A lone aspartate stood out on the target, the only acidic side chain in a largely helical site rich in glutamine. The target was a HigA-family addiction module antidote protein from Desulfarculaceae, and the binder was an antibody Fv. All structures and outcomes described here were predicted by computation, and none was checked in the laboratory.

Target sequence: MYQKETPHPMHPGHVLLDQYLLPQQETISRLARRMKVPQGMLQRVVNGESPLCRALAHKLAQHYDQPVDYWLRLQVRYDQ

Starting design: VH: EVKLQQSGAELVMPGASVKMSCKASGYTFKNSGMHWVKQRPGQGLEWIGAIYLRRGTLSYNQKFKGKATLTVDESSSTAYMQLSSLTSEDSAVYYCARYRLNLDYWGQGTTLTVSS VL: DIVMTQSQKFMSTSVGDRVSVTCKASQNIDGDLAWYQQKPGQSPKALIYSADNRDSGVPDRFTGSGSGTDFTLTISNVQSEDLAKYFCQQYHSRVLTFGGGTKLEIK

Here is the predicted structure of the unmutated complex.
């Protein structure tokens, strides 16, 4: 069943968990090492406890071969 | 609230097969992994395998390949595990557990007894 | 497979004490370590993920620490309801493995 659009937008960190980490059995520690970002920073974003900053958005976009605006717009939508 | 409701206890004869269920509620079933864990009386926990619905990924502990078969029914939010060619070594409590950051919610367990 | 070793099978303590449960991995697992509590007759309950992050609803007296191969679950101000078996578990590999467990007894 397709997800309805009535709920508040997901935190970008939960999008990362649901759509990238879990389906590939990727760990936060391994992803942080591969992207060369602090693990604690990535953990807090995945937990929904910190916003996905521009620097992390660039790292994620490079790692997943995406437009850089992909992650930035998720954060903007969440903040509204 | 997240809940995993497992099927009832099973008493079976050696050589038979059994299929047990784990019905999930309180979360988006597709967005998490479903794992299965074995616990023999007085012993530790042994990971059997997992299914991740978003990409249809199956992972098995090599020890349980050919013994366990994991499936899901998305429409009923239910995970299944079939155990085949049962022996007394298969007598245990079997748990389903949801995986997100760890195994954060566990079912109540299904007790399987294989009579000798 | 990555072997998880909990060398202490049993520990005895008193209410109000501070106790540490140890867990050693056979290879580097970074911080990919969880802790679970299993009270008698119950299913396991998640306590810690990513070595040092508490799961929702877990009291502050439960603290995870360590990285690489050596990990510790510390229970400060032990309470009578902490009578349980504690398991570590790695998820660094696709094949998840558990430690043998440590039974905490309260005197």
């Amino acid at each position: 069943m397709y997800q309805k659009e009535t709920p508040h937008p997901m935190h970008p960190g939960h999008v990362l968990l649901d759509q990238y980490l879990l389906p590939q059995q990727e760990t936060i520690s391994r992803l942080a090492r591969r992207m060369k970002v602090p693990q604690g920073m990535l953990q807090r974003v995945v937990n929904g406890e910190s916003p996905l900053c521009r620097a992390l958005a660039h790292k994620l976009a490079q790692h997943y071969d995406q437009p850089v605006d992909y992650w930035l717009r998720l954060q903007v939508r969440y903040d509204q | 609230e997240v809940k995993l409701q497992q099927s009832g206890a099973e008493l079976v004869m050696p050589g038979a097969s059994v299929k047990m269920s784990c019905k999930a509620s309180g979360y988006t079933f597709k967005n998490s992994g479903m794992h299965w864990v074995k616990q023999r009386p007085g012993q530790g926990l042994e990971w059997i395998g997992a299914i991740y619905l978003r990409r249809g990924t199956l992972s098995y502990n090599q020890k349980f390949k050919g013994k366990a078969t994991l499936t899901v029914d998305e429409s009923s939010s239910t995970a299944y595990m079939q155990l085949s060619s049962l022996t007394s070594e298969d007598s245990a409590v079997y748990y389903c557990a949801r995986y997100r950051l760890n195994l954060d919610y566990w079912g109540q367990g299904t007790t399987l007894t294989v009579s000798s | 497979d990555i072997v998880m070793t909990q060398s202490q099978k049993f520990m005895s303590t008193s209410v109000g004490d501070r106790v540490s449960v140890t867990c050693k991995a056979s290879q580097n697992i970074d911080g990919d370590l969880a802790w679970y509590q299993q009270k008698p007759g119950q299913s396991p309950k998640a306590l810690i993920y990513s070595a040092d992050n508490r799961d929702s609803g877990v009291p502050d007296r439960f603290t995870g620490s360590g990285s690489g191969t050596d990990f510790t679950l510390t229970i400060s101000n032990v309470q009578s309801e902490d009578l349980a078996k504690y398991f570590c578990q790695q998820y660094h590999s696709r094949v998840l493995t558990f430690g043998g467990g440590t039974k905490l007894e309260i005197k």

The prefixes H: and L: mark the antibody's heavy and light chains, and residues without a prefix belong to the target. Numbering is sequential along each chain. Every mutant was made from, and compared with, the incumbent: the best design up to that point.

## Mutant 1

H:Asn31 to Glu replaced a hydrogen-bond partner of Asp18, and L:Gly31 to Asn added a side chain where glycine had grazed Ser29. The mutant scored far below the starting design and had no reliable docked position. Repulsion between the glutamate and Asp18 was a plausible cause, though losing the glycine may also have mattered.

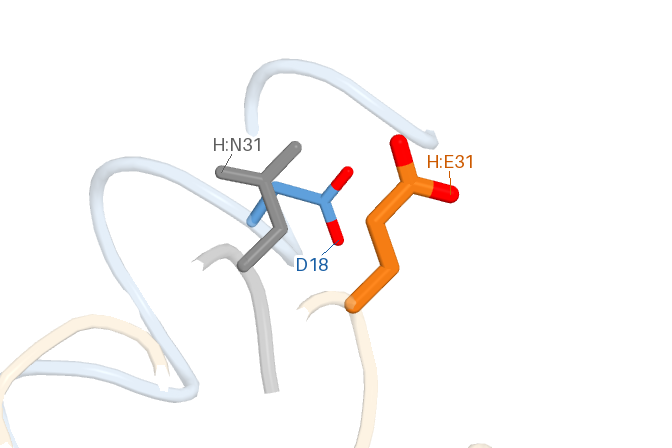
H:Asn31 to Glu beside Asp18, with the old side chain in gray, the new one in orange and the target in blue. Dashes in these pictures mark polar contacts in a single prediction; the text counts only contacts that most of the models share.

## Mutant 2

H:Arg54 to Ile was paired with L:Arg94 to Thr. The first arginine had rested on Gln19 and Pro23, while the second had hydrogen-bonded to Gln25 and the Gln24 backbone. The pair scored about level with the incumbent and was not kept. Isoleucine still touched Pro23 and threonine touched Gln25, suggesting that the lost contacts were worth little or were offset.

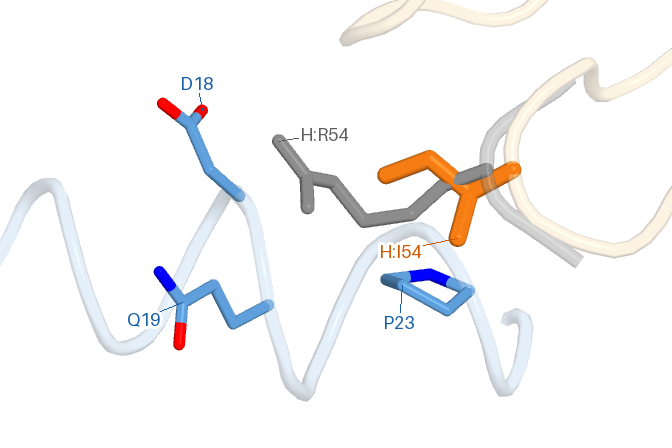
H:Arg54 to Ile, with Asp18, Gln19 and Pro23.

## Mutant 3

L:Asp30 to Glu lengthened an acid that lay against Ser29 and formed a salt bridge with Arg33. L:Arg94 to Lys exchanged the partner of Gln24 and Gln25. This mutant scored above the starting design and became the incumbent. Glutamate kept the aspartate's contacts, while lysine gave up Gln24 but lay against Gln25 and hydrogen-bonded to it through its own backbone. With both charges conserved, the gain may have come from a better fit at either position.

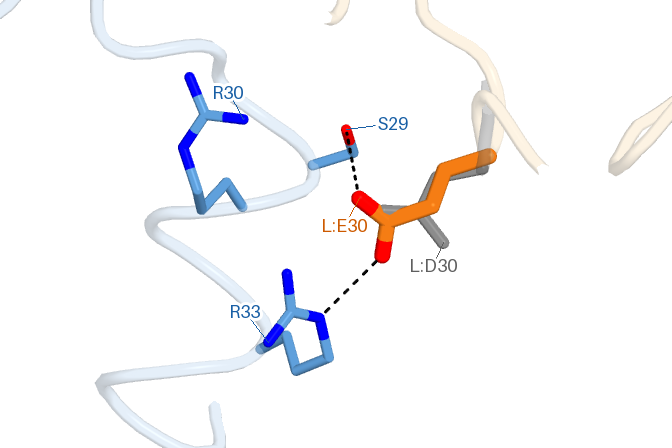
L:Asp30 to Glu, with Ser29, Arg30 and Arg33.

## Mutant 4

H:Arg55 to His altered a contact with Pro23, and L:Glu30 to His altered the partner of Arg33. Together they scored below the incumbent. H:His55 still met Pro23, but L:His30 offered Arg33 a hydrogen bond in place of a salt bridge, probably a poorer match for a positive charge. Elsewhere, H:Asn31 lost its bond to Asp18 and H:Arg54 left Pro23.

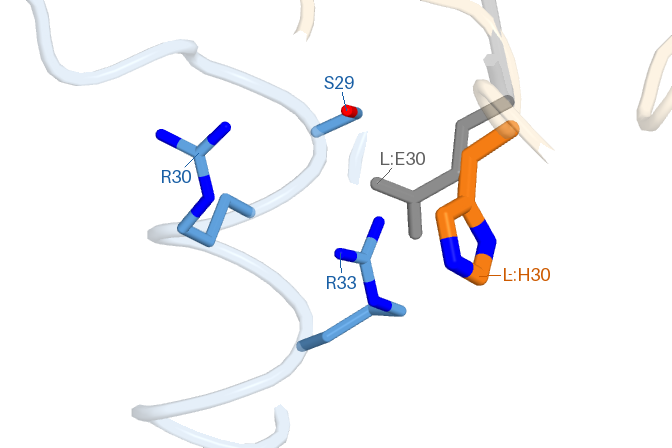
L:Glu30 to His, with Ser29, Arg30 and Arg33.

## Mutant 5

Next came L:Asp32 to Tyr and L:Ser50 to Phe. The aspartate had hydrogen-bonded to Thr27 and Ser29, and the serine to Gln43. The result scored far below the incumbent, and no convincing complex emerged. Aromatic rings were probably too bulky where short polar groups had approached the target closely.

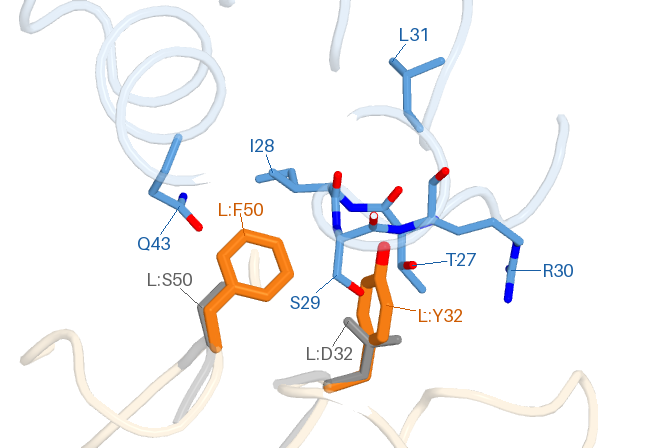
L:Asp32 to Tyr and L:Ser50 to Phe, laid onto the earlier design's pose near Thr27, Ile28, Ser29 and Gln43.

## Mutant 6

L:Glu30 to Asp restored the original acid beside Ser29 and Arg33, while L:Lys94 to Asn changed a partner of Gln25. This combination scored far below the incumbent. Aspartate kept the salt bridge but left Ser29, and asparagine touched Gln25 without the backbone hydrogen bond. Shorter reach may have hurt, although these small changes did not explain so large a drop.

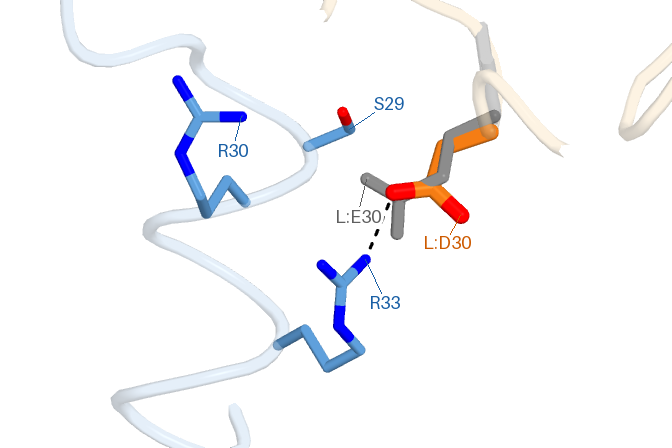
L:Glu30 to Asp, with Ser29, Arg30 and Arg33.

## Mutant 7

H:Ser59 to Asp changed a residue that only brushed Gln25 in the incumbent, and L:Ser50 to Asn changed the hydrogen-bond partner of Gln43. Scoring far below the incumbent, the mutant could not be placed on the target with confidence. Even asparagine may have been too large a replacement for L:Ser50, or the new heavy-chain charge may have been unwelcome.

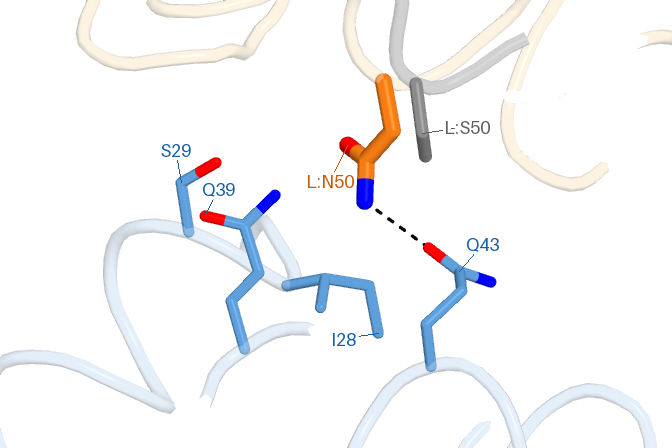
L:Ser50 to Asn, with Ile28, Ser29, Gln39 and Gln43.

## Mutant 8

H:Tyr52 to Arg replaced a ring lying on Leu22 and Gln25, and L:Asn53 to Ala trimmed a residue that skimmed Gln43 and Asn47. The mutant scored far below the incumbent. Arginine kept only Gln25, and alanine met Gln43. New contacts appeared elsewhere with Pro23, Ile28 and Gln43, but H:Asn31 lost its bond to Asp18, and H:Arg54 left Gln19 and Pro23. Uncovering the nonpolar Leu22 was one likely cost.

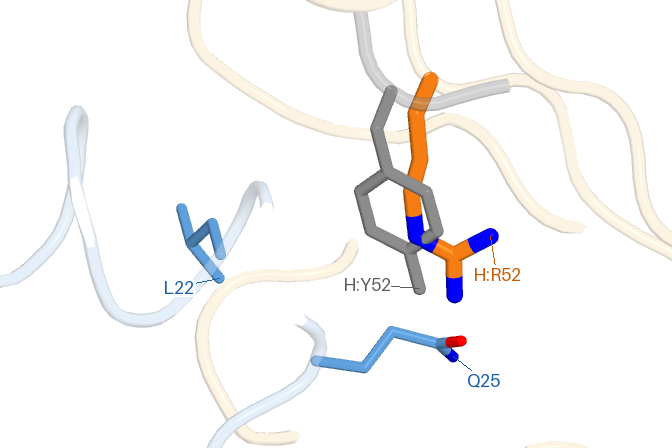
H:Tyr52 to Arg, with Leu22 and Gln25.

## Mutant 9

H:Tyr52 to Phe removed the hydroxyl from that same ring, and L:Lys94 to Arg returned the original residue to Gln25. These substitutions scored below the incumbent. Arginine recovered its bonds to Gln24 and Gln25, but phenylalanine hardly reached Leu22 and no longer met Gln25. The hydroxyl may have helped seat the ring, or the reversion may have undone part of the earlier gain.

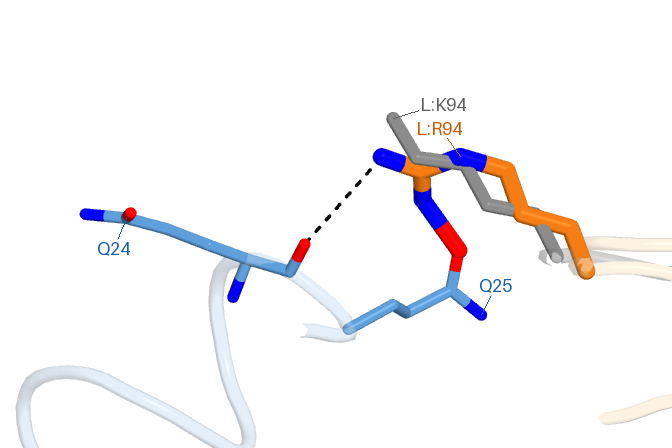
L:Lys94 to Arg, with Gln24 and Gln25.

## Mutant 10

H:Asn31 to His changed the amide bonded to Asp18, and L:Tyr91 to Arg replaced a ring resting on Thr27. The pair scored below the incumbent. Histidine touched Asp18 without a hydrogen bond. Arginine bonded to the Gln25 backbone but sat close to Arg30, and L:Lys94 lost its own bond to Gln25. Both the neighbouring positive charges and the missing bonds could have contributed.

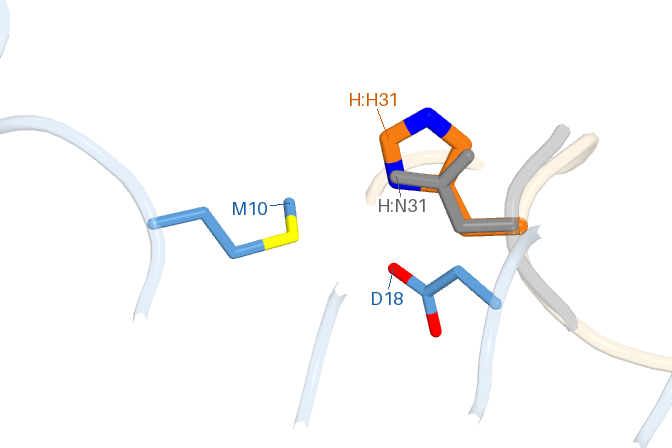
H:Asn31 to His, with Met10 and Asp18.

## Mutant 11

H:Tyr99 to Phe took the hydroxyl off a ring touching Leu22, and L:Gly31 to Tyr put a ring where glycine had barely met Ser29. The mutant scored far above the incumbent and replaced it. Phenylalanine stayed on Leu22, while the new tyrosine lay against Gln39 and hydrogen-bonded to Ser29 through its own backbone. L:Tyr91 left Thr27. The added surface at Gln39 and a less polar neighbour for Leu22 were both plausible benefits, but their shares could not be separated.

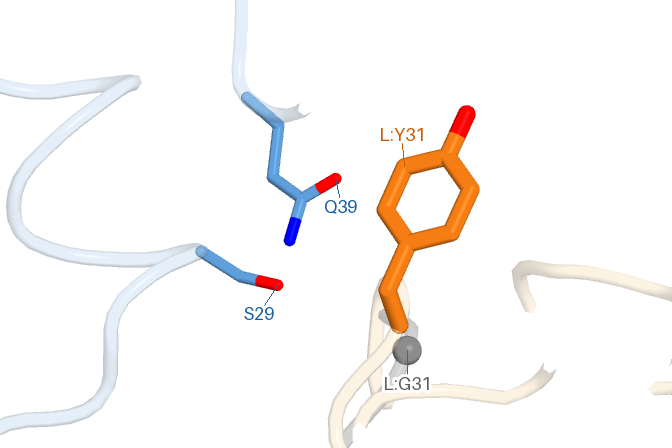
L:Gly31 to Tyr, with Ser29 and Gln39.

## Mutant 12

H:Asn31 to Lys and H:Arg100 to Phe both changed partners of Asp18. The asparagine had supplied a hydrogen bond, and the arginine a salt bridge along with a contact to Leu17. This mutant scored far below the new incumbent, with no dependable binding geometry. Lysine apparently could not make up for the original polar arrangement around the aspartate.

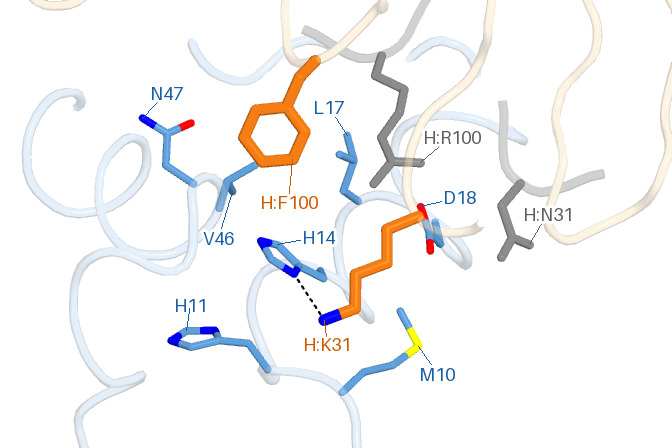
H:Arg100 to Phe and H:Asn31 to Lys, with target residues including His14, Leu17 and Asp18.

## Mutant 13

H:Thr57 to Met replaced a residue hydrogen-bonded to the Pro23 backbone, and H:Arg100 to Val replaced the salt-bridge partner of Asp18. The design scored far below the incumbent, and its placement was uncertain. A second such result without H:Arg100 pointed to the salt bridge, although neither mutant changed that residue alone.

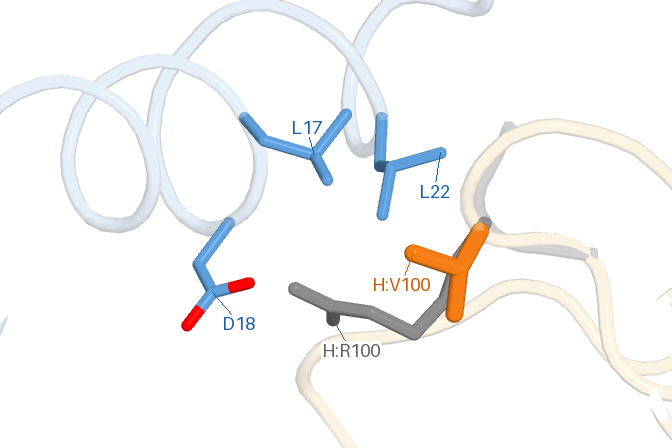
H:Arg100 to Val, laid onto the earlier design's pose near Leu17, Asp18 and Leu22.

## Mutant 14

H:Arg54 to Lys conserved the charge beside Gln19 and Pro23, and H:Phe99 to Leu conserved the nonpolar character beside Leu22. Together they scored far below the incumbent. Leucine still touched Leu22, but lysine found no lasting contact, and the bonds from H:Asn31 to Asp18 and from H:Thr57 to Pro23 disappeared. The smaller side chains may have let the heavy-chain loops shift.

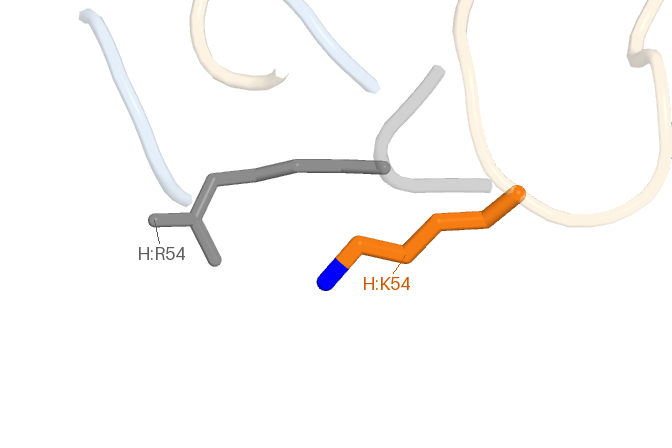
H:Arg54 to Lys, with the old binder laid onto the new pose and no target residue near enough to draw.

## Mutant 15

H:Arg54 to Thr shortened the residue on Gln19 and Pro23, while L:Ser50 to Glu lengthened the one bonded to Gln43. The mutant scored far below the incumbent and yielded no trustworthy complex. Because isoleucine had been tolerated in place of H:Arg54, suspicion fell more on the size and charge of the glutamate.

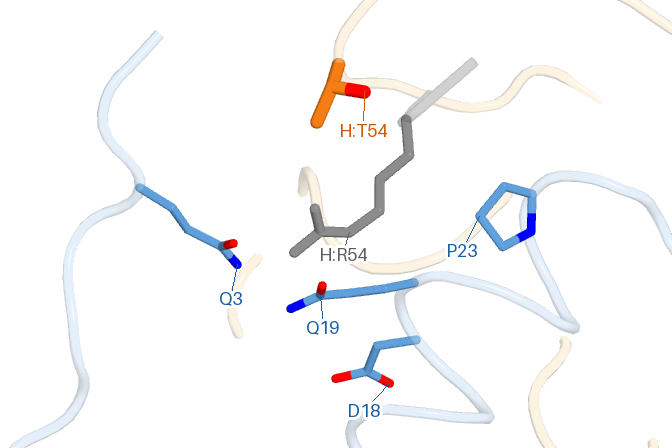
H:Arg54 to Thr, laid onto the earlier design's pose near Gln3, Asp18, Gln19 and Pro23.

## Mutant 16

H:Asn31 to Gln extended the amide bonded to Asp18. L:Asn53 to Ser shortened a residue that by now lay against Gln43 and hydrogen-bonded to Asn47. This pairing scored far below the incumbent. Glutamine touched Asp18 without bonding, serine lost Asn47 and scarcely reached Gln43, and H:Thr57 lost its bond to Pro23. These hydrogen bonds seemed to depend on side-chain length as well as polarity.

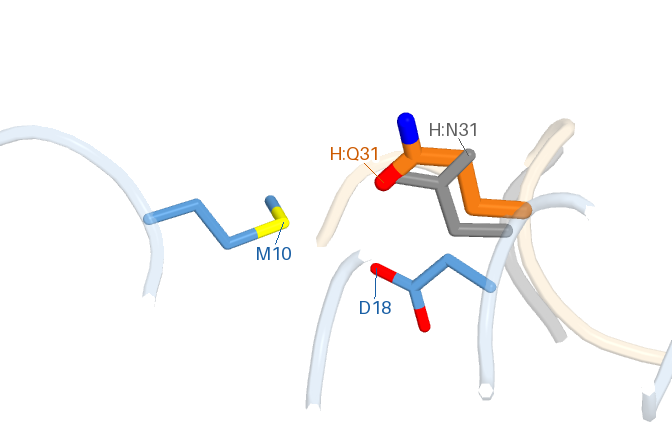
H:Asn31 to Gln, with Met10 and Asp18.

## Mutant 17

H:Phe99 to Leu and L:Tyr31 to Gln replaced the rings on Leu22 and Gln39, respectively. The mutant scored far below the incumbent. Leucine retained Leu22, and glutamine hydrogen-bonded to Gln39 but lost the backbone bond to Ser29. H:Tyr52 gained a bond to Gln25 and L:Tyr91 returned to Thr27, while H:Thr57 and H:Ser59 lost their bonds. Both mutants with H:Leu99 had lost the H:Thr57 bond, hinting that the ring helped position the heavy chain.

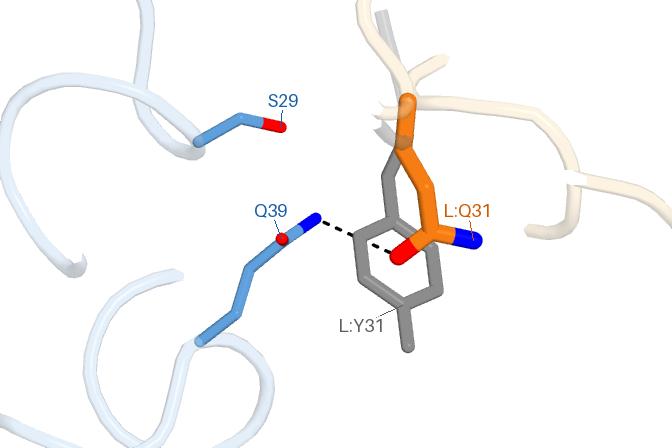
L:Tyr31 to Gln, with Ser29 and Gln39.

## Mutant 18

H:Arg55 to Gly removed a side chain from Pro23, and L:Asn53 to Tyr enlarged the partner of Gln43 and Asn47. The result scored far below the incumbent, without a credible docked arrangement. A more flexible heavy-chain loop or crowding by the tyrosine could have been responsible.

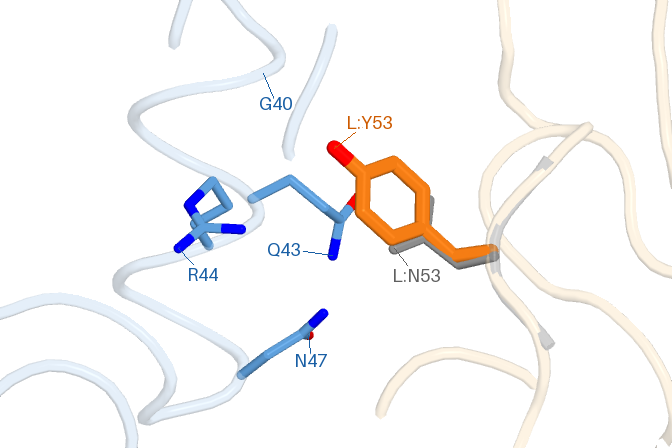
L:Asn53 to Tyr, with Gly40, Gln43, Arg44 and Asn47.

## What the predictions favored

Mutant 11 was the best design overall, scoring far above the start with a confidently predicted interface. It carried L:Asp30 to Glu, L:Arg94 to Lys, H:Tyr99 to Phe and L:Gly31 to Tyr.

Final design: VH: EVKLQQSGAELVMPGASVKMSCKASGYTFKNSGMHWVKQRPGQGLEWIGAIYLRRGTLSYNQKFKGKATLTVDESSSTAYMQLSSLTSEDSAVYYCARFRLNLDYWGQGTTLTVSS VL: DIVMTQSQKFMSTSVGDRVSVTCKASQNIEYDLAWYQQKPGQSPKALIYSADNRDSGVPDRFTGSGSGTDFTLTISNVQSEDLAKYFCQQYHSKVLTFGGGTKLEIK

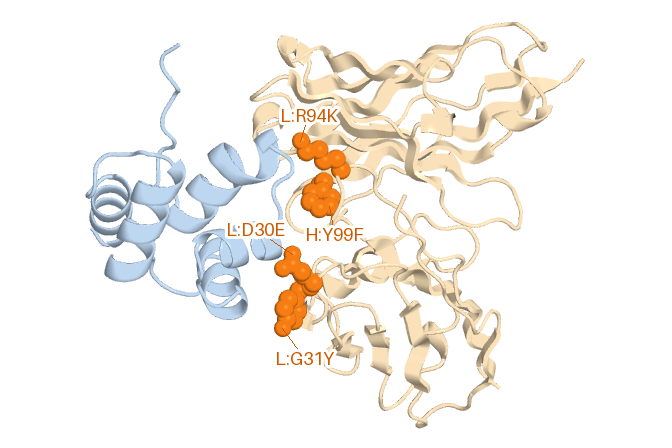
The final complex, with the target in pale blue, the binder in pale orange and the side chains that differ from the start as orange spheres.

Because substitutions came in pairs, preferences at single positions remained inferences. On the heavy chain, the predictions favored meeting Asp18 with the positive charge of H:Arg100 and the short amide of H:Asn31. They also favored covering the nonpolar patch beside it, with the aromatic H:Tyr52 and H:Phe99 on Leu22. H:Leu101 on Leu17 was never varied.

On the light chain, they favored the longer acid L:Glu30 opposite Arg33, the ring of L:Tyr31 on Gln39, and L:Lys94 at Gln25. Compact hydrogen-bonding residues suited the remaining polar surface: L:Asp32 at Thr27 and Ser29, L:Ser50 at Gln43, and L:Asn53 at Asn47.

The predictions argued against placing like charges near Asp18 or Arg30, making H:Arg100 nonpolar, enlarging L:Ser50, resizing H:Asn31 or L:Asn53, and giving up the aromatic rings on Leu22.